# Tuning a minibinder against N-acetylglutamate synthase

The target is a GNAT-family N-acetylglutamate synthase from Chryseobacterium vrystaatense, or possibly one domain of it. The site spans several loops and their neighbouring helices and strands, mixing nonpolar and charged side chains.

Target sequence: MKKHEDITISMVRDCHLGEVLPYVLEFRRQLFPLLDPSIVPKDLVNFEQNYLQSSTGAFLQARTHKDELIGVIGMMPYDYRFPHLTIDQSTTVEVARLFVDPGYRRTGIASRLFQELVRTAEQKNIKRLYLHTHPFLKGAYEYWLKHNFKLLRYCSEANYETLHMELMISADK

Starting binder, 64 residues: MTQEEIKETGEYFYDNFDGFFDKPEDELQELFGIFSKAIKDEKLTEEEIKRAEELLKKIKAKKF

Predicted structure:
């Protein structure tokens, strides 16, 4: 075990893309061996636009002392694609792409990534973090409840169920 | 389900899955394989279509 305990969380920039994008795609494939890595999610196809060039977007990375990438989290402008949700016009971003290397799970890295993302959102005057998750993703709903997300709405679709969640960020002080 | 409905569902799953949490459900792993074929416009067999329907029903029955 040659892992270092010193972990740095920082903003992903253009110079990191060559490592970060493959990391996210390969992590999904390793977790799900039958997942086809050649099918790139829409937010990742437009990674620079969504996470780097947007005024409210951000993508964070966690790296070891040896500069090894071990976790990520992102936020991008929310597109209001779910019109039946009753959300006001407060500046809202969608949280996505929380990944932590299995070897670093239960070490608090995921919480550190999220806390730094909240701090970044505060600095950008973002008022709401939005995300959605599903009952079939065990542990996800409880995780976000522990991070003070609240359920906005439970929606039952023909083929899946969706838990829409929000965290309001205090703009004061 | 039609193959087009499976493709649309698969695109949603591929776009929105976050893989951080605990061991993935076996049904979800198998679904990603079938979804991949539909997303690439490869023709699904009748058995693949029925299998995807069965797996989606199992996933939807799970409680939060």
């Amino acid at each position: 075990m040659k892992k270092h305990e010193d972990i740095t969380i920082s903003m992903v920039r253009d110079c990191h893309l060559g490592e970060v994008l493959p990391y996210v795609l390969e992590f999904r494939r390793q977790l799900f061996p039958l997942l086809d890595p050649s099918i790139v999610p829409k937010d990742l196809v437009n990674f620079e636009q969504n996470y780097l060039q947007s005024s409210t977007g951000a993508f964070l990375q966690a790296r070891t002392h040896k500069d090894e990438l071990i976790g990520v989290i992102g936020m991008m402008p929310y597109d209001y694609r779910f019109p039946h949700l009753t959300i006001d016009q407060s500046t809202t971003v969608e949280v996505a792409r929380l990944f932590v290397d299995p070897g670093y799970r239960r070490t608090g890295i995921a919480s550190r990534l999220f806390q730094e993302l909240v701090r970044t959102a505060e600095q950008k005057n973002i008022k709401r973090l939005y995300l959605h998750t599903h009952p079939f993703l065990k542990g996800a709903y409880e995780y976000w409840l522990k991070h003070n997300f609240k359920l906005l709405r439970y929606c039952s679709e023909a083929n899946y169920e969706t838990l829409h969640m929000e965290l309001m960020i205090s703009a004061d002080k | 389900m039609t193959q087009e409905e499976i493709k649309e569902t698969g695109e949603y799953f591929y776009d929105n899955f976050d893989g951080f949490f605990d061991k993935p459900e076996d049904e979800l792993q198998e679904l990603f394989g079938i979804f991949s074929k539909a997303i690439k416009d490869e023709k699904l067999t009748e058995e693949e279509i029925k299998r995807a329907e069965e797996l989606l029903k199992k996933i939807k029955a799970k409680k939060f």

The structures and the effects of all substitutions are inferred from computation, not measured. Each mutant is made from and compared with the working design, the best binder so far.

## 1. L to A at position 56

Would the binder bind better or worse after L to A at position 56?

Neither: predicted binding is similar, and L56 stays. This third-helix leucine rests against target N159, which alanine hardly reaches, while binder Y12 gains a hydrogen bond to target T162. The leucine's contact seems dispensable.

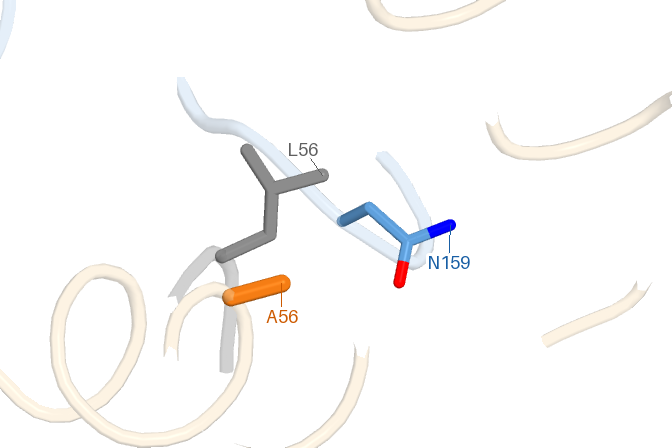
L to A at position 56 beside target N159, with the old side chain gray, the new one orange and target residues blue. Dashes in these pictures mark polar contacts in a single prediction; a bond that most other predictions lack is treated as absent in the text.

## 2. Positions 13, 21 and 60

Would I regret ordering F to L at position 13, F to I at 21 and K to Y at 60 together?

Probably, as predicted binding worsens, and none is kept. Originally, binder F13 touches target F136 and Y160, binder F21 touches target G139, A140 and Y143, and binder K60 hydrogen-bonds to the target backbone at E157 and A158. The mutant cannot be placed reliably, so its contacts are unknown and no single substitution can be blamed.

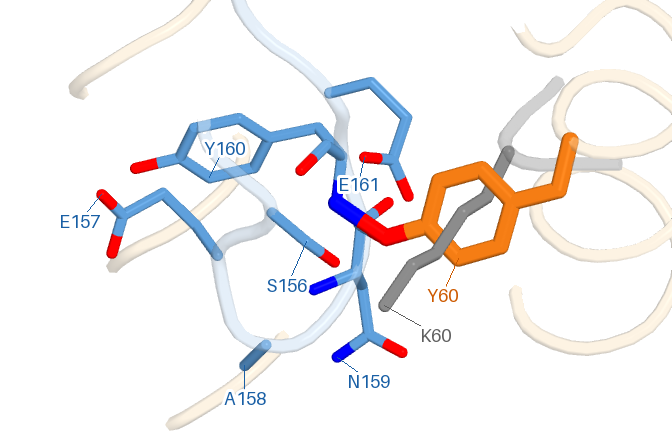
K to Y at position 60, with target S156 through E161.

## 3. D to V at position 18

What consequence does D to V at position 18 have for binding?

Binding is predicted to weaken, so D18 stays. This loop aspartate hydrogen-bonds to the backbone of target R97, whereas valine only grazes target H132 and T133. A nonpolar side chain cannot make that bond, which plausibly explains the loss.

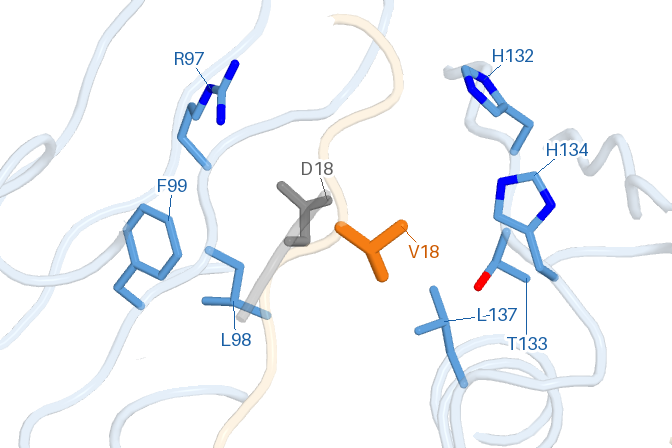
D to V at position 18, with target R97, H132 and T133.

## 4. L to F at position 28

How should L to F at position 28 rank against the working design?

Level with it in predicted binding, so L28 remains. Either side chain reaches from the second helix to target F32 and F136. The larger ring finds no new partner, suggesting that leucine already supplies enough nonpolar surface.

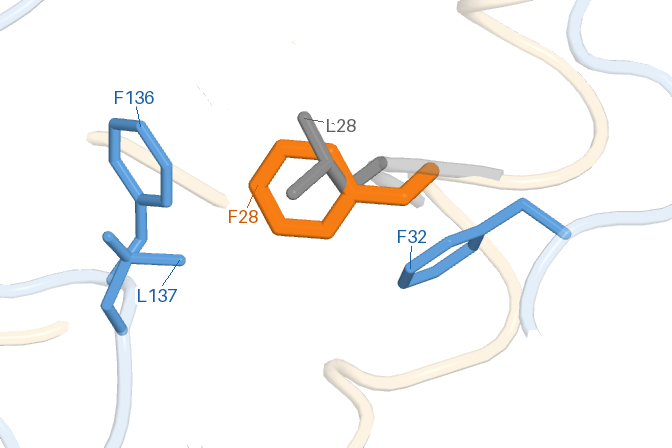
L to F at position 28, with target F32, F136 and L137.

## 5. K to I at position 62

Is K to I at position 62 a favourable change for binding?

Yes, it is predicted to be favourable, and I62 joins the working design. In the binder's tail, lysine touches target F136, while isoleucine covers both P135 and F136. A branched hydrocarbon probably suits these nonpolar rings better than a flexible, charged chain. Binder F21 also shifts from target Y143 to F99.

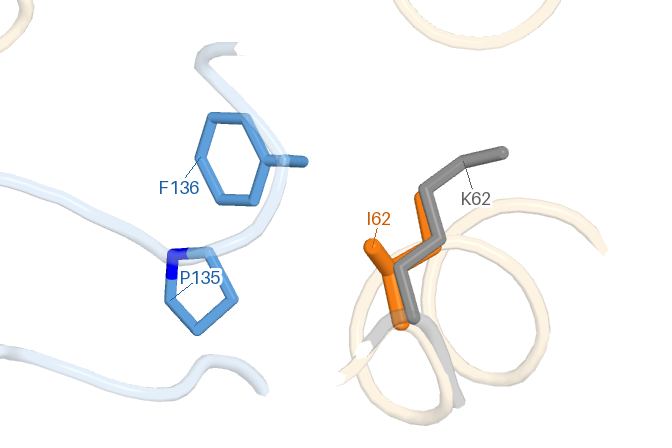
K to I at position 62, with target P135 and F136.

## 6. F to I at position 17

How would you characterise the effect of F to I at position 17?

Favourable: modelled binding improves, and I17 is carried forward. Just before the substitution, this loop phenylalanine lies against target H134 and F136. Isoleucine keeps both and adds target L137, so its compact shape may fit this loop better.

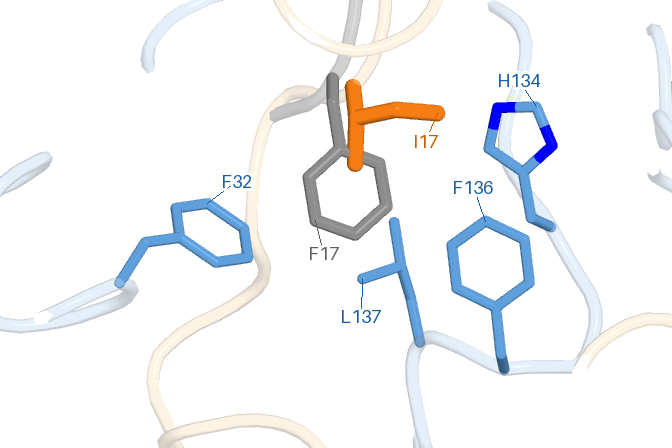
F to I at position 17, with target F32, H134, F136 and L137.

## 7. F to Y at position 21

Would binding be better or worse after F to Y at position 21?

Worse, according to the prediction, so F21 stays. In the working design, this loop residue nestles among target L98, F99, R105 and A110. Tyrosine retains only R105, including the hydrogen bond from the binder's backbone. Its added hydroxyl may be hard to accommodate in this largely nonpolar pocket.

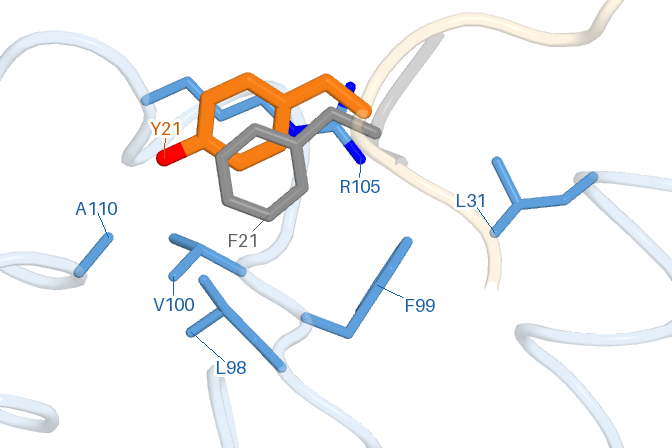
F to Y at position 21, with target L98, F99, R105 and A110.

## 8. M to S at position 1

Is M to S at position 1 something I'd regret ordering?

Probably: computed binding worsens, and M1 stays. The terminal methionine only brushes target N159, and serine has no lasting contact, so local contacts explain little. Farther away, binder D15 loses a salt bridge to target K42 and binder F21 loses target F99, for unclear reasons.

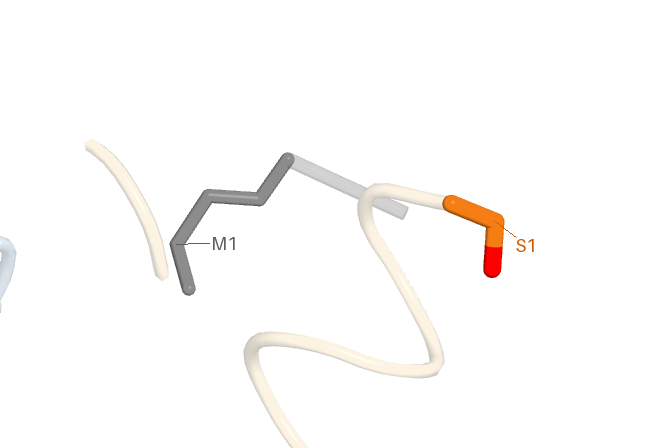
M to S at position 1, with the old binder laid onto the new pose and no target residue near enough to draw.

## 9. I to M at position 39

What does I to M at position 39 do to binding?

It weakens predicted binding, so isoleucine is retained. Both side chains reach from the second helix to the target's own I39. Elsewhere, binder K60 loses target N159 and binder I17 gains target F32. These contacts offer no clear explanation.

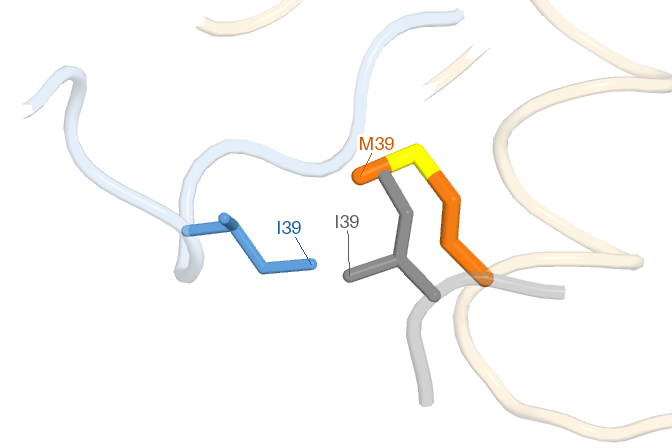
I to M at binder position 39, beside target I39.

## 10. Positions 32, 36 and 60

Where should a mutant with F to M at position 32, S to N at 36 and K to E at 60 rank?

Above the working design in predicted binding, and all three are kept. In the second helix, position 32 trades target F32 for L34 while keeping L35. Position 36 leaves target D36 and hydrogen-bonds to the backbone of L34.

In the third helix, position 60 loses hydrogen bonds to target S156 and E157, and its salt bridge with target E161 becomes a meeting of like charges. The new hold on L34 may outweigh that apparent cost, but no substitution can be credited individually.

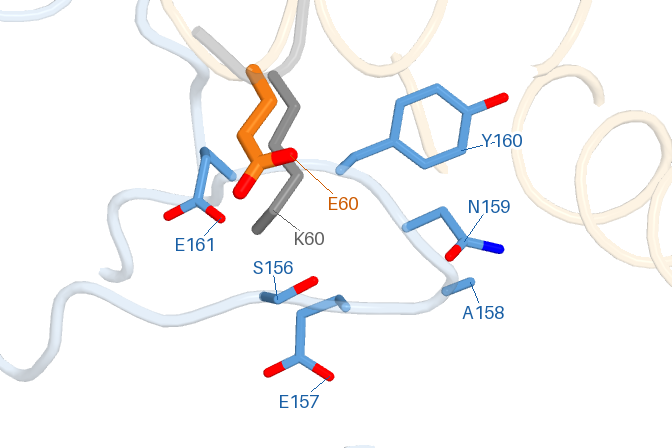
K to E at position 60, with target S156 through E161.

## 11. D to N at position 15

Could you say whether D to N at position 15 favours binding?

It does not: predicted binding is far worse, and D15 stays. Both first-helix residues touch target K42 and hydrogen-bond to its backbone, but neutral asparagine loses the salt bridge. Backbone hydrogen bonds from binder T9 to target Y160 and binder I17 to target R28 also disappear. In this sequence context, the charge may help seat the helix.

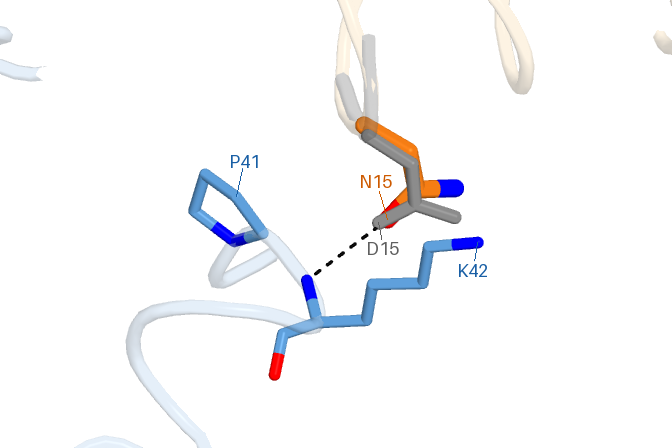
D to N at position 15, with target P41 and K42.

## 12. Positions 9, 14 and 15

What is the combined effect of T to A at position 9, Y to N at 14 and D to N at 15?

Neutral: predicted binding is about the same, and the working design stands. Alanine loses the hydrogen bond to target N159 but keeps its contacts with Y160. Binder N14 gives up target L35, D36 and I39 for an extra hydrogen bond to R28, and binder N15 again lacks the salt bridge.

Binder I39 and L56 gain contacts with target I39 and Y160 respectively, which may compensate. The cost of losing D15 therefore seems to depend on its neighbours.

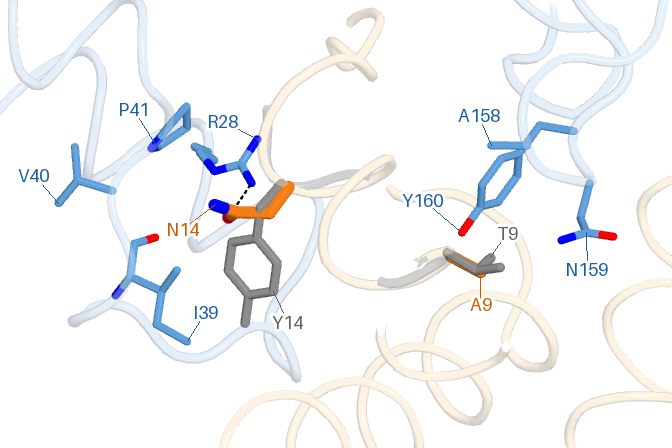
Y to N at position 14 and T to A at position 9, with target R28, I39, N159 and Y160.

## 13. Y to N at position 14

Would the binder bind better or worse after Y to N at position 14 alone?

Worse, the prediction suggests, so Y14 stays. Tyrosine extends from the first helix across target L35 and I39 and hydrogen-bonds to the backbone of D36. Asparagine keeps I39 and adds a bond to target R28, but loses L35 and D36. The longer aromatic side chain probably spans this patch better.

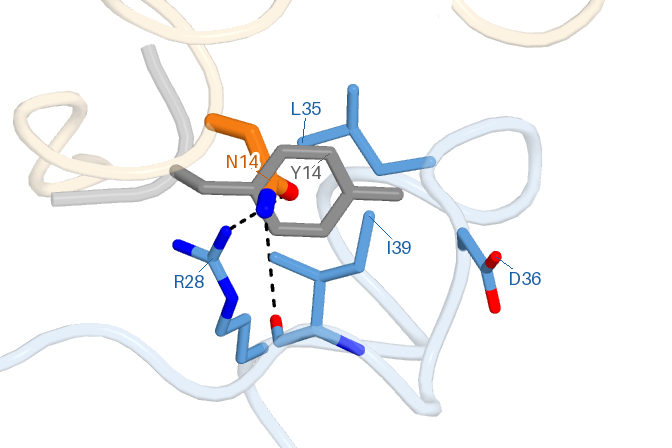
Y to N at position 14, with target R28, L35, D36 and I39.

## 14. F to V at position 20

Would I regret ordering F to V at position 20?

Probably, since predicted binding is far worse, and F20 stays. This loop ring lies against target G139, A140 and Y143, where the small glycine and alanine allow a close approach. Valine loses all three and meets target L98 instead, apparently being too short to fill the same space.

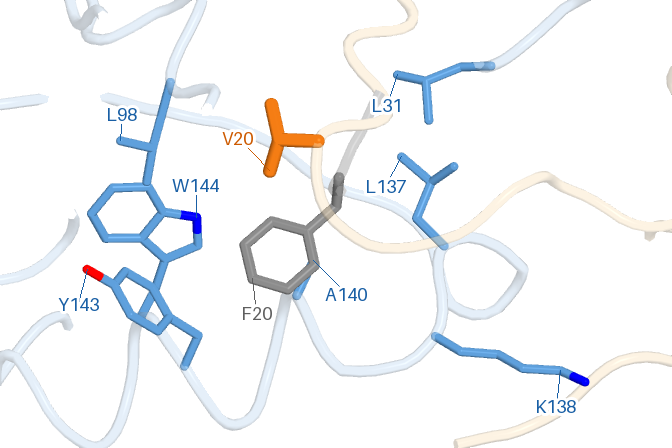
F to V at position 20, with target L98, A140 and Y143.

## 15. I to L at position 59

What consequence does I to L at position 59 have for binding?

Essentially none is predicted, so I59 remains. Both third-helix side chains lean on target F136. They match in size and are similarly nonpolar, and the branching seems unimportant here.

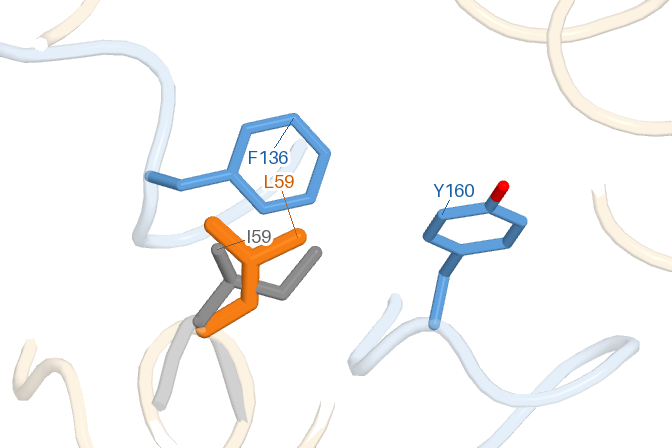
I to L at position 59, with target F136 and Y160.

## 16. G to L at position 33

How does G to L at position 33 rank against the working design?

About level in modelled binding, so G33 stays. Glycine in the second helix scarcely reaches target L34. Leucine settles against it, but binder F13 loses target F136, and the two changes may cancel.

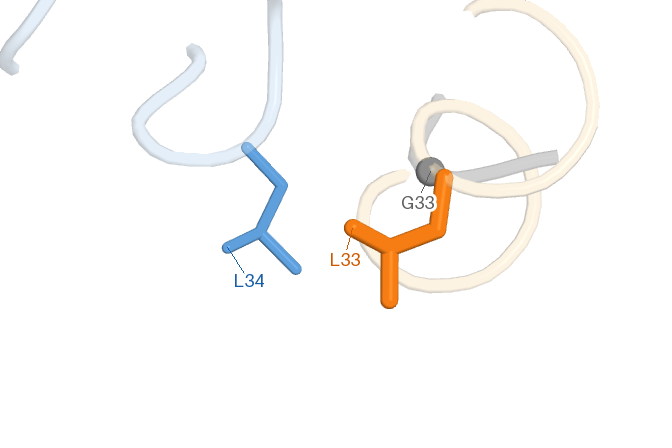
G to L at position 33, beside target L34.

## The resulting design and what the target wants

The best design is mutant 10, which carries I17, M32, N36, E60 and I62 and is predicted to bind far better than the start.

Final sequence: MTQEEIKETGEYFYDNIDGFFDKPEDELQELMGIFNKAIKDEKLTEEEIKRAEELLKKIEAIKF

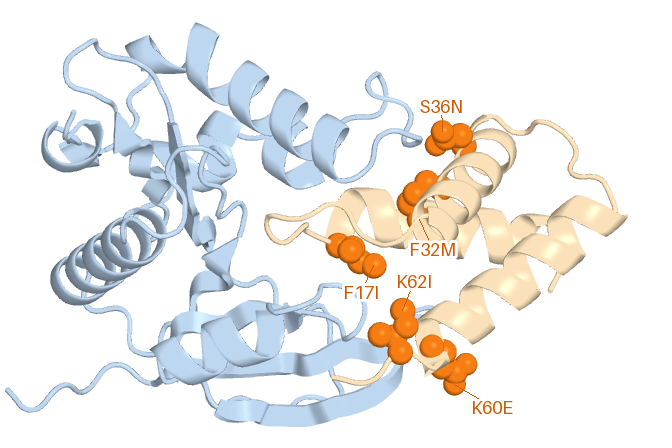
The final complex, with the target pale blue, the binder pale orange and side chains that differ from the start as orange spheres.

The predictions favour nonpolar cover for the target loop from H134 to L137, especially isoleucine at binder positions 17 and 62. Positions 28 and 59 also meet this loop and tolerate the nonpolar alternatives tried. Phenylalanine is preferred at 20, against target G139, A140 and Y143, and at 21, against target L98 and F99. Tyrosine suits 14, across target L35 and I39.

Among polar contacts, the predictions favour aspartate at 15 and 18, facing target K42 and R97. Binder M32, N36 and E60 are supported only as a set.

They argue against valine at 18 or 20, tyrosine at 21, and lone asparagine substitutions at 14 or 15, with the largest penalties at 15 and 20. Serine at 1 and methionine at 39 are also disfavoured, though their contacts do not show why.